The target is a dTTP/UTP pyrophosphatase from Clostridia.

Target sequence: MILASRSPRRIELLKKLVSSFKIIIPEVEEIKVGNAELICLENAKLKAFAVAKNFPDEVVIGADTVVALNGEILGKPIDKAQNELFLKKLSGSVHEVLTGYAVIFGKKEFFGIEKTQVIFNDLSETEILDYVSSEDGLDKAGGYAIQNGKFVKKIVGSYDNVVGFPTERIENILKDLKVIV

Starting minibinder: QKELKKLDKEFKKIEKYLLARMDEIAKEVDKILKSNQGYQGNRKEYDELMKPVRKLNRKYEKVKEEYLKLKKLLQ

This is the structural model for those sequences.
């Protein structure tokens, strides 16, 4: 079994489902602009296929996560100023986290999108600036970590999907493929 | 400033066109995903739909690069 990802978060989440797997970092040109559903789905497929083409006898898993607020995609902030802007936009609002997934085993291909709604608390300027100064959000879509429980009021859907991996969906696919029990 | 405003308008016009085209294609991709049991989609059909999306995205990134270069030179 191969995870086609460099994400430490996806590595940890897949460990919940399987005892061992290989990590192969896919080299692909990701799409970054457009419809959130198409972006996460296409990028997940690109990552999985880039690896699976060389490993026809392995189960290969790819994923891609997008944060969307009212149709606007909030990628990784380029700097602290953009991170602050993202948190101000997210404060007191509802946004979606979309993770595209692809599971490939030989000719069998499973694709889909997992959507999760995230409801933010009203954030003070001090809370935003303190978090931004930590630089914890600079490598994360939307500019925040879900593990910071002070930002999130409620999640409607999967917590693991917000982290970056739709664990329950992947588990069901792996059971259908009979590669886990 | 005047030139930068013209470039900004053209960039936004291209962006709007790109988003509209991708939304149309998303509807067709959604139909493919819903018509296939267990999301076992026809890869060939999906890939043909996504070719225009990949091209539009590449064009957008090139235009964005030129916009940012010109913006920097005009500052």
């Amino acid at each position: 079994m191969i995870l086609a990802s460099r994400s430490p978060r996806r590595i940890e989440l897949l460990k919940k489902l399987v005892s061992s797997f290989k990590i192969i970092i896919p080299e692909v040109e990701e799409i970054k602009v457009g419809n959130a559903e198409l972006i996460c789905l296409e990028n997940a497929k690109l990552k999985a296929f880039a690896v699976a083409k060389n490993f026809p006898d392995e189960v290969v898993i790819g994923a891609d996560t997008v944060v969307a607020l009212n149709g606007e995609i909030l990628g990784k902030p380029i700097d602290k100023a953009q991170n602050e802007l993202f948190l101000k936009k997210l404060s007191g609002s509802v946004h979606e986290v979309l993770t595209g997934y692809a599971v490939i085993f030989g000719k069998k291909e499973f694709f889909g999108i997992e959507k999760t709604q995230v409801i933010f608390n009203d954030l003070s300027e001090t809370e935003i600036l303190d978090y931004v100064s930590s630089e914890d959000g600079l490598d994360k879509a939307g500019g925040y970590a879900i593990q910071n429980g002070k930002f999130v009021k409620k999640i409607v859907g999967s917590y693991d999907n917000v982290v970056g991996f739709p664990t329950e969906r992947i588990e069901n696919i792996l059971k259908d493929l009979k590669v886990i029990v | 400033q005047k030139e930068l405003k013209k470039l900004d308008k053209e960039f936004k016009k291209i962006e709007k066109y790109l988003l509209a085209r991708m939304d149309e294609i998303a509807k067709e991709v959604d139909k493919i995903l819903k018509s296939n049991q267990g999301y076992q989609g026809n890869r060939k059909e999906y890939d043909e739909l996504m070719k225009p999306v990949r091209k539009l995205n590449r064009k957008y990134e090139k235009v964005k690069e030129e916009y940012l270069k010109l913006k920097k030179l005009l500052q």

All structures, and all verdicts on whether binding rises, falls or holds, are computed rather than measured.

The first candidate carries Y39K and N57S. Binder Tyr39 rests on target Phe111, while Asn57 touches target Ile31 and hydrogen-bonds to the Val33 backbone. Once these mutations are introduced, the binder is predicted to be neither tighter nor weaker. Lys39 only grazes target Phe110, but Ser57 keeps both of asparagine's contacts, suggesting that a small polar group suffices. The starting design remains the parent sequence.

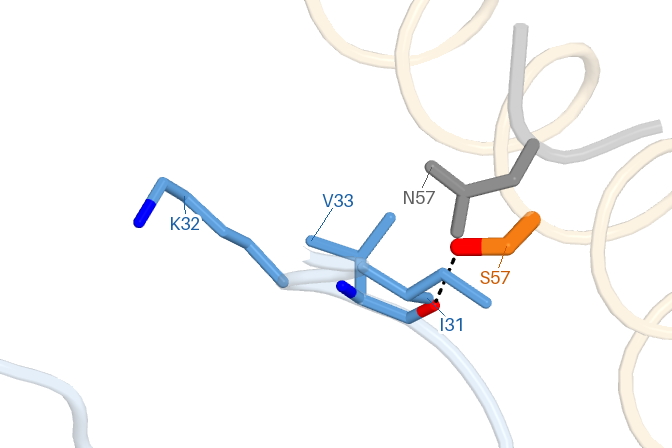
N57S beside target Ile31, Lys32 and Val33, with the old side chain gray, the new one orange and target residues blue. Here and below, any dashes link polar atoms that lie close in one sampled model; the text counts only contacts that most of the models share.

Next come A26N, where the binder's first helix meets target Leu38, and G41K, at a loop glycine without a steady contact. Carrying both, the binder is expected to attach less firmly. No reliable pose emerges. Asparagine may suit the greasy leucine poorly, or the loop may need glycine's flexibility.

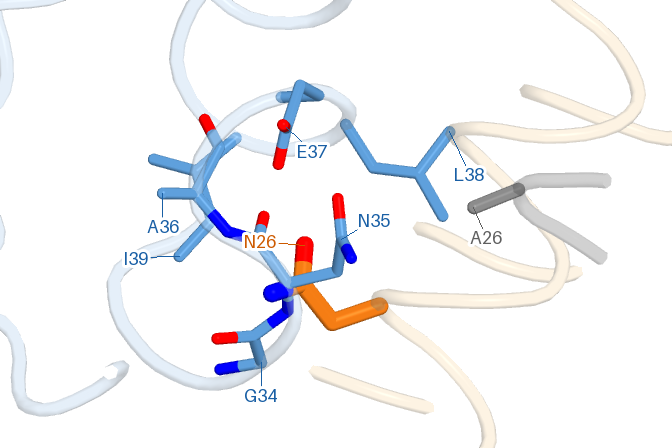
A26N overlaid on the parent's pose, near target Asn35, Glu37 and Leu38.

Q40V alters a loop residue that brushes target Glu109, and R43K a second-helix arginine lying against target Phe49 and Glu109. Should these be adopted, the target is predicted to be held far more weakly. The binder's placement becomes uncertain; lysine may miss arginine's flat surface, or branched valine may strain the loop.

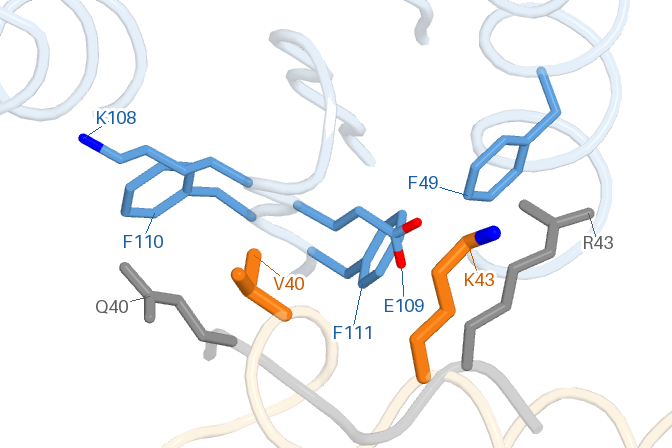
R43K and Q40V overlaid on the parent's pose, near target Phe49, Glu109 and Phe111.

R54L removes the binder's salt bridge to target Glu42, and Y60F changes a ring resting on target Val33. Once both are introduced, the modelled binder becomes weaker. It finds no dependable pose. The lost charge pair is the likelier cause, since phenylalanine keeps the ring.

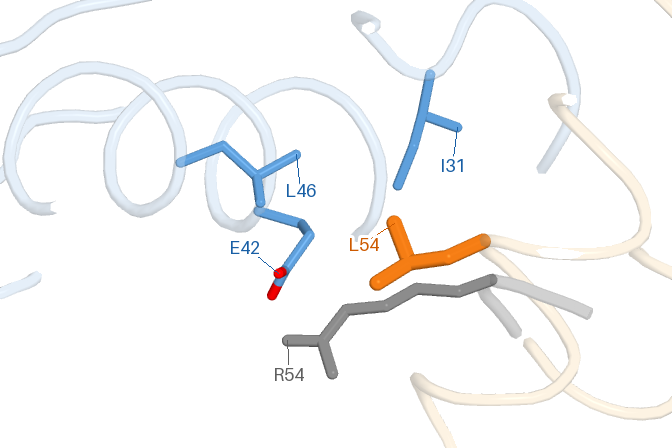
R54L near target Ile31, Glu42 and Leu46.

L33F, at a binder leucine touching target Leu41, is paired with R43K, facing target Phe49 and Glu109. Carrying these, the binder is predicted to attach less firmly. Phe33 still meets Leu41, and Lys43 forms a salt bridge with Glu109 but leaves Phe49. Binder Val29 and Asn57 also lose contacts, so the cost may be spread out.

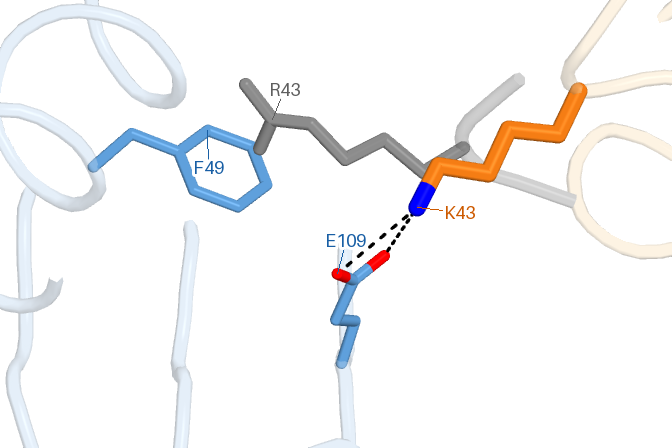
R43K with target Phe49 and Glu109.

G41Y replaces the loop glycine, which has no steady partner, and R54K the arginine paired with target Glu42. Should they be adopted, the computed hold on the target is weaker. Tyr41 reaches target Phe111, and Lys54 keeps the salt bridge but sits near the like-charged target Lys45. That repulsion or a stiffer loop could outweigh the added packing.

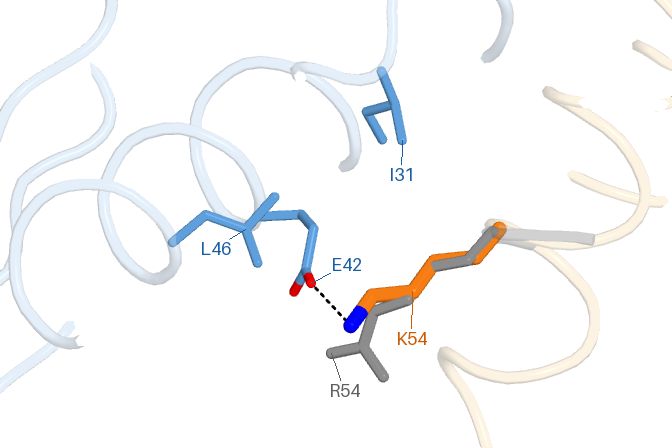
R54K among target Ile31, Glu42 and Leu46.

R54Y and N57Q change the binder's partners for target Glu42 and for target Ile31 and Val33, respectively. With both introduced, the binder is expected to become weaker. No convincing pose results. Tyrosine cannot form the salt bridge, and the longer glutamine may overshoot the Val33 backbone.

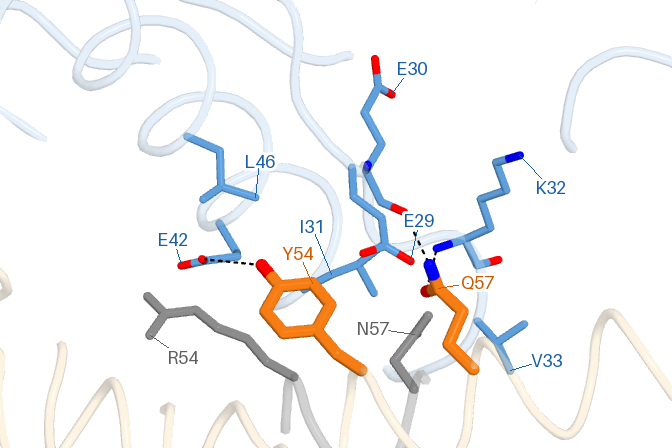
N57Q and R54Y near target Ile31, Val33 and Glu42.

R58K alters the binder's salt bridge to target Glu29, and Y60F the ring on target Val33. Carrying them, the binder is predicted to attach about as firmly. Both interactions survive, so a positive charge and a plain ring seem sufficient here. The parent sequence is still the starting design.

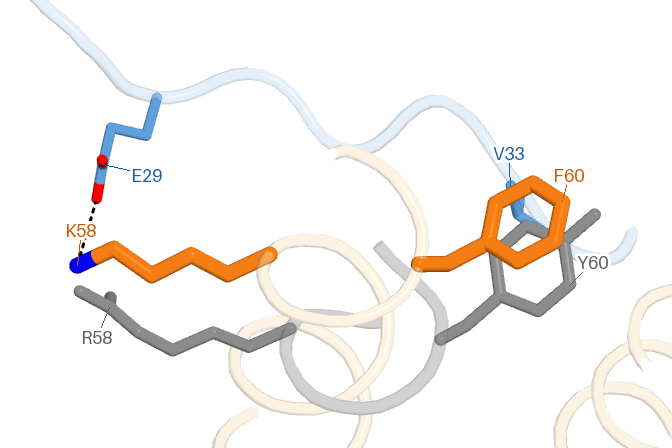
R58K and Y60F with target Glu29 and Val33.

L18V, Y39A and Q40A shrink binder residues that touch target Val33, rest on Phe111 and graze Glu109, respectively. Should all three be adopted, the target is predicted to be held more tightly. Val18 hardly reaches Val33, but both alanines lie on Phe111, Ala40 also meets Glu109, and binder Arg43, Arg54 and Asn57 gain contacts. Smaller side chains may let the loop settle closer to the target's strand, though no mutation is tested alone. This becomes the parent sequence.

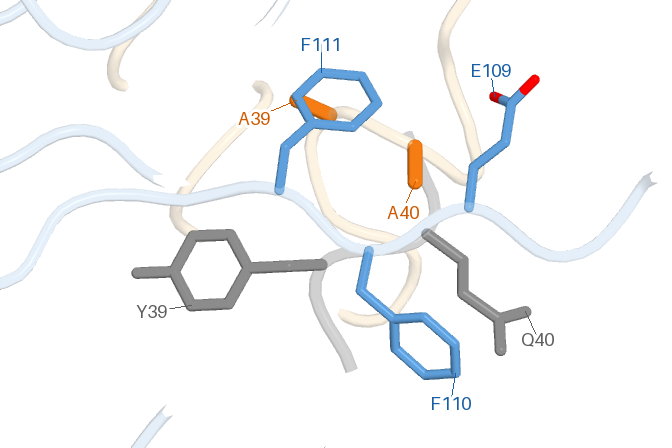
Y39A and Q40A by target Glu109, Phe110 and Phe111, with the old binder overlaid on the new pose.

A26Y enlarges a binder alanine now touching target Asn35 and Leu38, and Q37G changes a loop residue with no steady contact. Once they are introduced, the modelled binder becomes tighter. Tyr26 covers both residues plus target Glu37, while Gly37 stays uninvolved. The broad ring plausibly buries more surface, and glycine may ease the turn. Both enter the parent sequence.

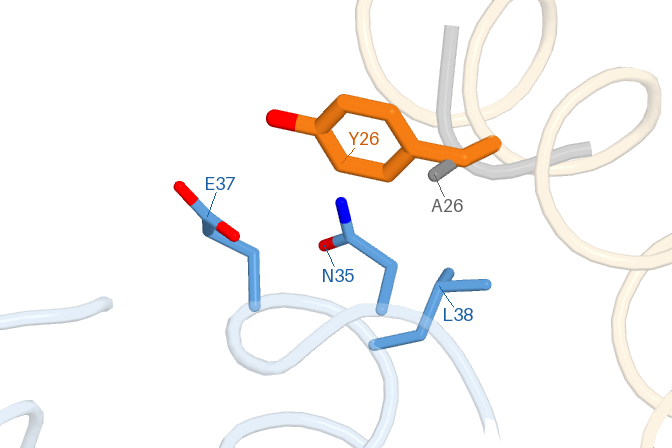
A26Y against target Asn35, Glu37 and Leu38.

The next candidate combines L19F, R43E and Y46R. Binder Leu19 touches target Val33 and Gly34; Arg43 touches Phe49 and Phe111 and pairs with Glu109; Tyr46 lies on Leu41, Glu42 and Lys45, hydrogen-bonding to Glu42. Carrying these, the binder is expected to attach far less firmly. Its pose is unresolved, probably because Glu43 would face target Glu109 and Arg46 target Lys45, setting like charges together.

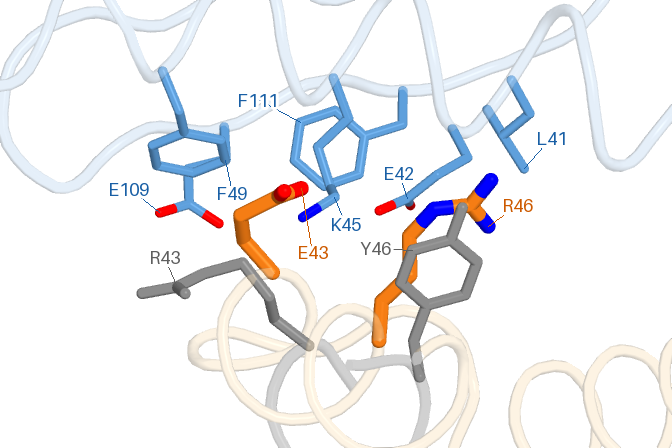
Y46R and R43E overlaid on the parent's pose, near target Glu42, Lys45, Phe49 and Glu109.

Y46L, R54K and Y60D replace the binder tyrosine on target Leu41, Glu42 and Lys45, the arginine now spanning target Ile31, Leu46 and Glu42, and the tyrosine on target Val33. Should they be adopted, the predicted hold is far weaker. No trustworthy pose is found. Leucine cannot hydrogen-bond to Glu42 and aspartate is a poor partner for valine, so several losses may add up.

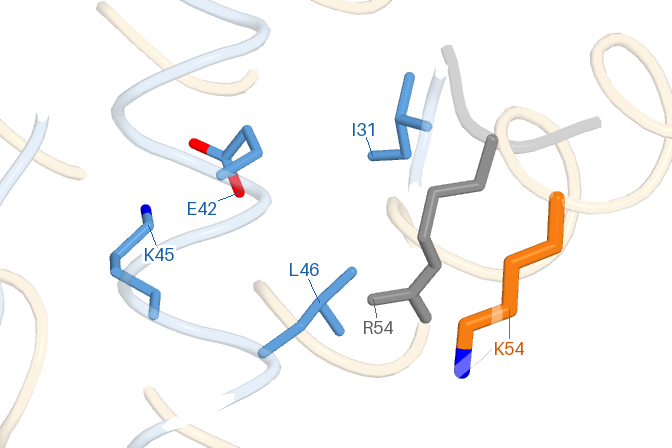
R54K near target Ile31, Glu42, Lys45 and Leu46.

R54T, R58K and Y60V alter the binder's salt bridges to target Glu42 and Glu29 and its ring on target Val33. Once they are introduced, the computed binder becomes far weaker. Its position is again uncertain. R58K was tolerated earlier, which points toward the short, uncharged Thr54 or the missing ring.

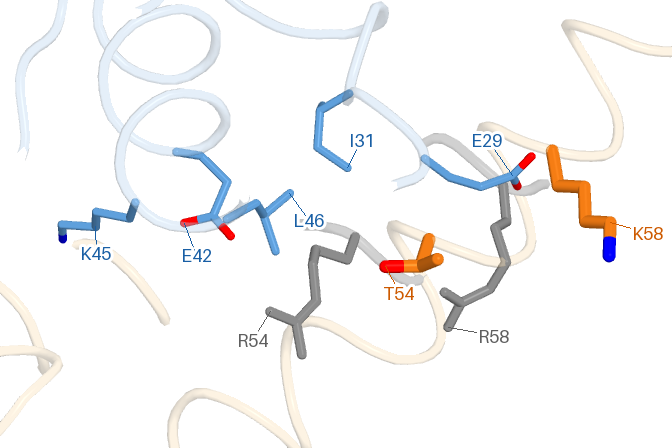
R54T and R58K near target Glu29, Ile31 and Glu42.

D30M changes a first-helix aspartate lacking a steady contact, and E61M a second-helix glutamate touching target Lys32. Carrying both, the binder is predicted to attach more firmly. Met30 reaches target Glu37 and Met61 stays on Lys32. Methionine can lie along the carbon stems of charged side chains, and removing an acid near Glu37 may relieve repulsion. The pair joins the parent sequence.

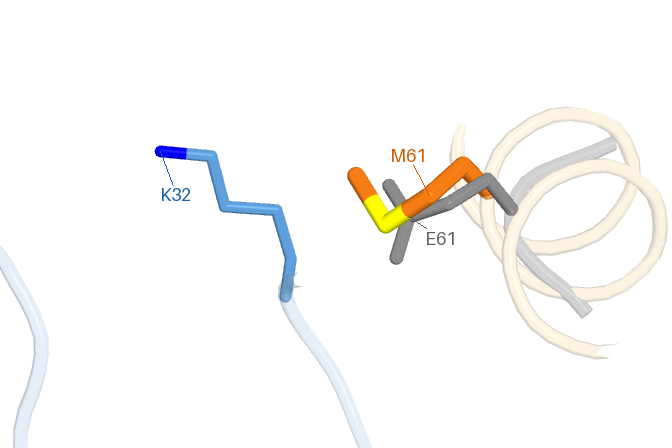
E61M against target Lys32.

Y26M and Y60F replace the binder tyrosines on target Asn35, Glu37 and Leu38 and on target Val33. Should they be adopted, the target is expected to be held far more weakly. Both new residues keep those partners, but binder Val29 leaves Leu38 and Met30 leaves Glu37. Since Y60F was tolerated before, the ring at 26 probably matters, perhaps by bracing its neighbours.

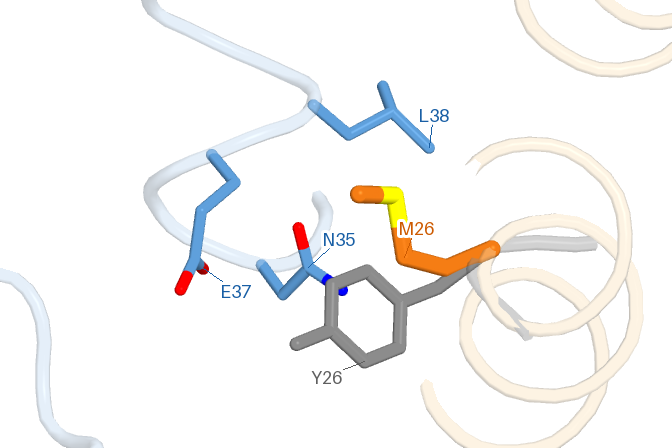
Y26M with target Asn35, Glu37 and Leu38.

D23S changes the binder aspartate hydrogen-bonded to target Asn35, and A39Y restores tyrosine beside target Phe111. Once they are introduced, the binder is predicted to become far weaker. A hydrogen bond to Asn35 persists, now through backbone, and Tyr39 touches Phe111 and bonds to target Lys45. However, binder Ala40 loses Glu109 and Arg54 loses Leu46. The bulky ring may prop the loop away, though Ser23 could share the blame.

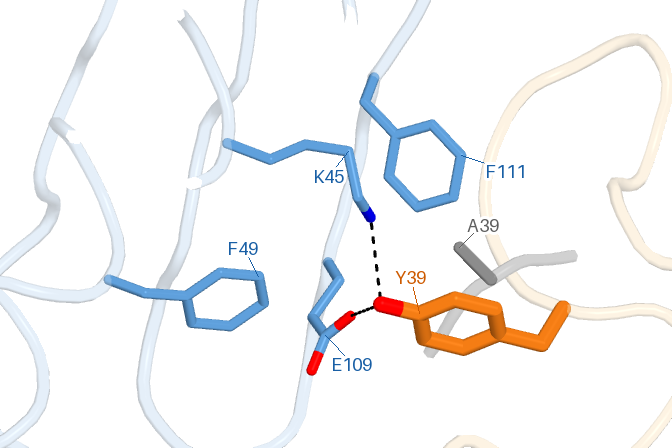
A39Y among target Lys45, Phe49, Glu109 and Phe111, with the old binder overlaid on the new pose.

The best design carries L18V, A26Y, D30M, Q37G, Y39A, Q40A and E61M. It has a confidently modelled interface and is predicted to bind far better than the start.

Final sequence: QKELKKLDKEFKKIEKYVLARMDEIYKEVMKILKSNGGAAGNRKEYDELMKPVRKLNRKYMKVKEEYLKLKKLLQ

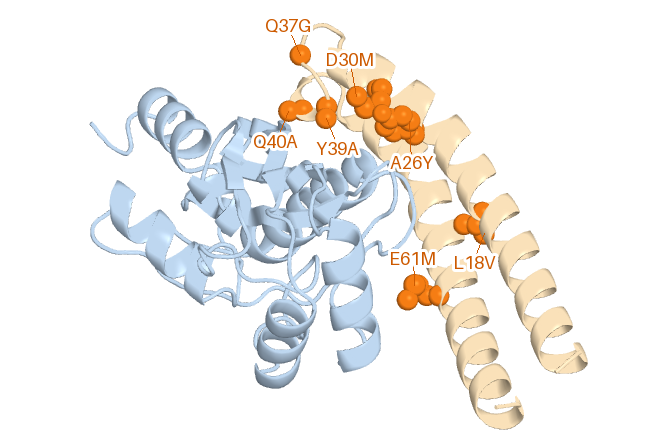
The final complex, with the target pale blue, the binder pale orange and mutated side chains as orange spheres.

The predictions favor a binder that covers the target's helix from Glu37 to Phe49 and grips the loop and strand flanking it. On the binder's first helix, that means an aromatic ring at 26 over target Leu38, methionine at 30 against Glu37, and Asp23 bonded to Asn35. In the binder's loop, they favor alanines at 39 and 40 against target Phe111, with glycine kept at 41.

On the second helix, they favor Arg43 by target Phe49 and Glu109, and Tyr46 and Arg54 on target Glu42. The target's loop suits a short hydrogen-bonding residue at binder position 57, a positive charge at 58, a ring at 60 and methionine at 61.

Every candidate replacing binder Gly41, Arg43, Tyr46 or Arg54 is predicted to lose ground, even with lysine standing in for arginine. Those changes, like charges facing each other and bulk at 39 seem best avoided, though mutations always come in groups, so each position's role remains an inference.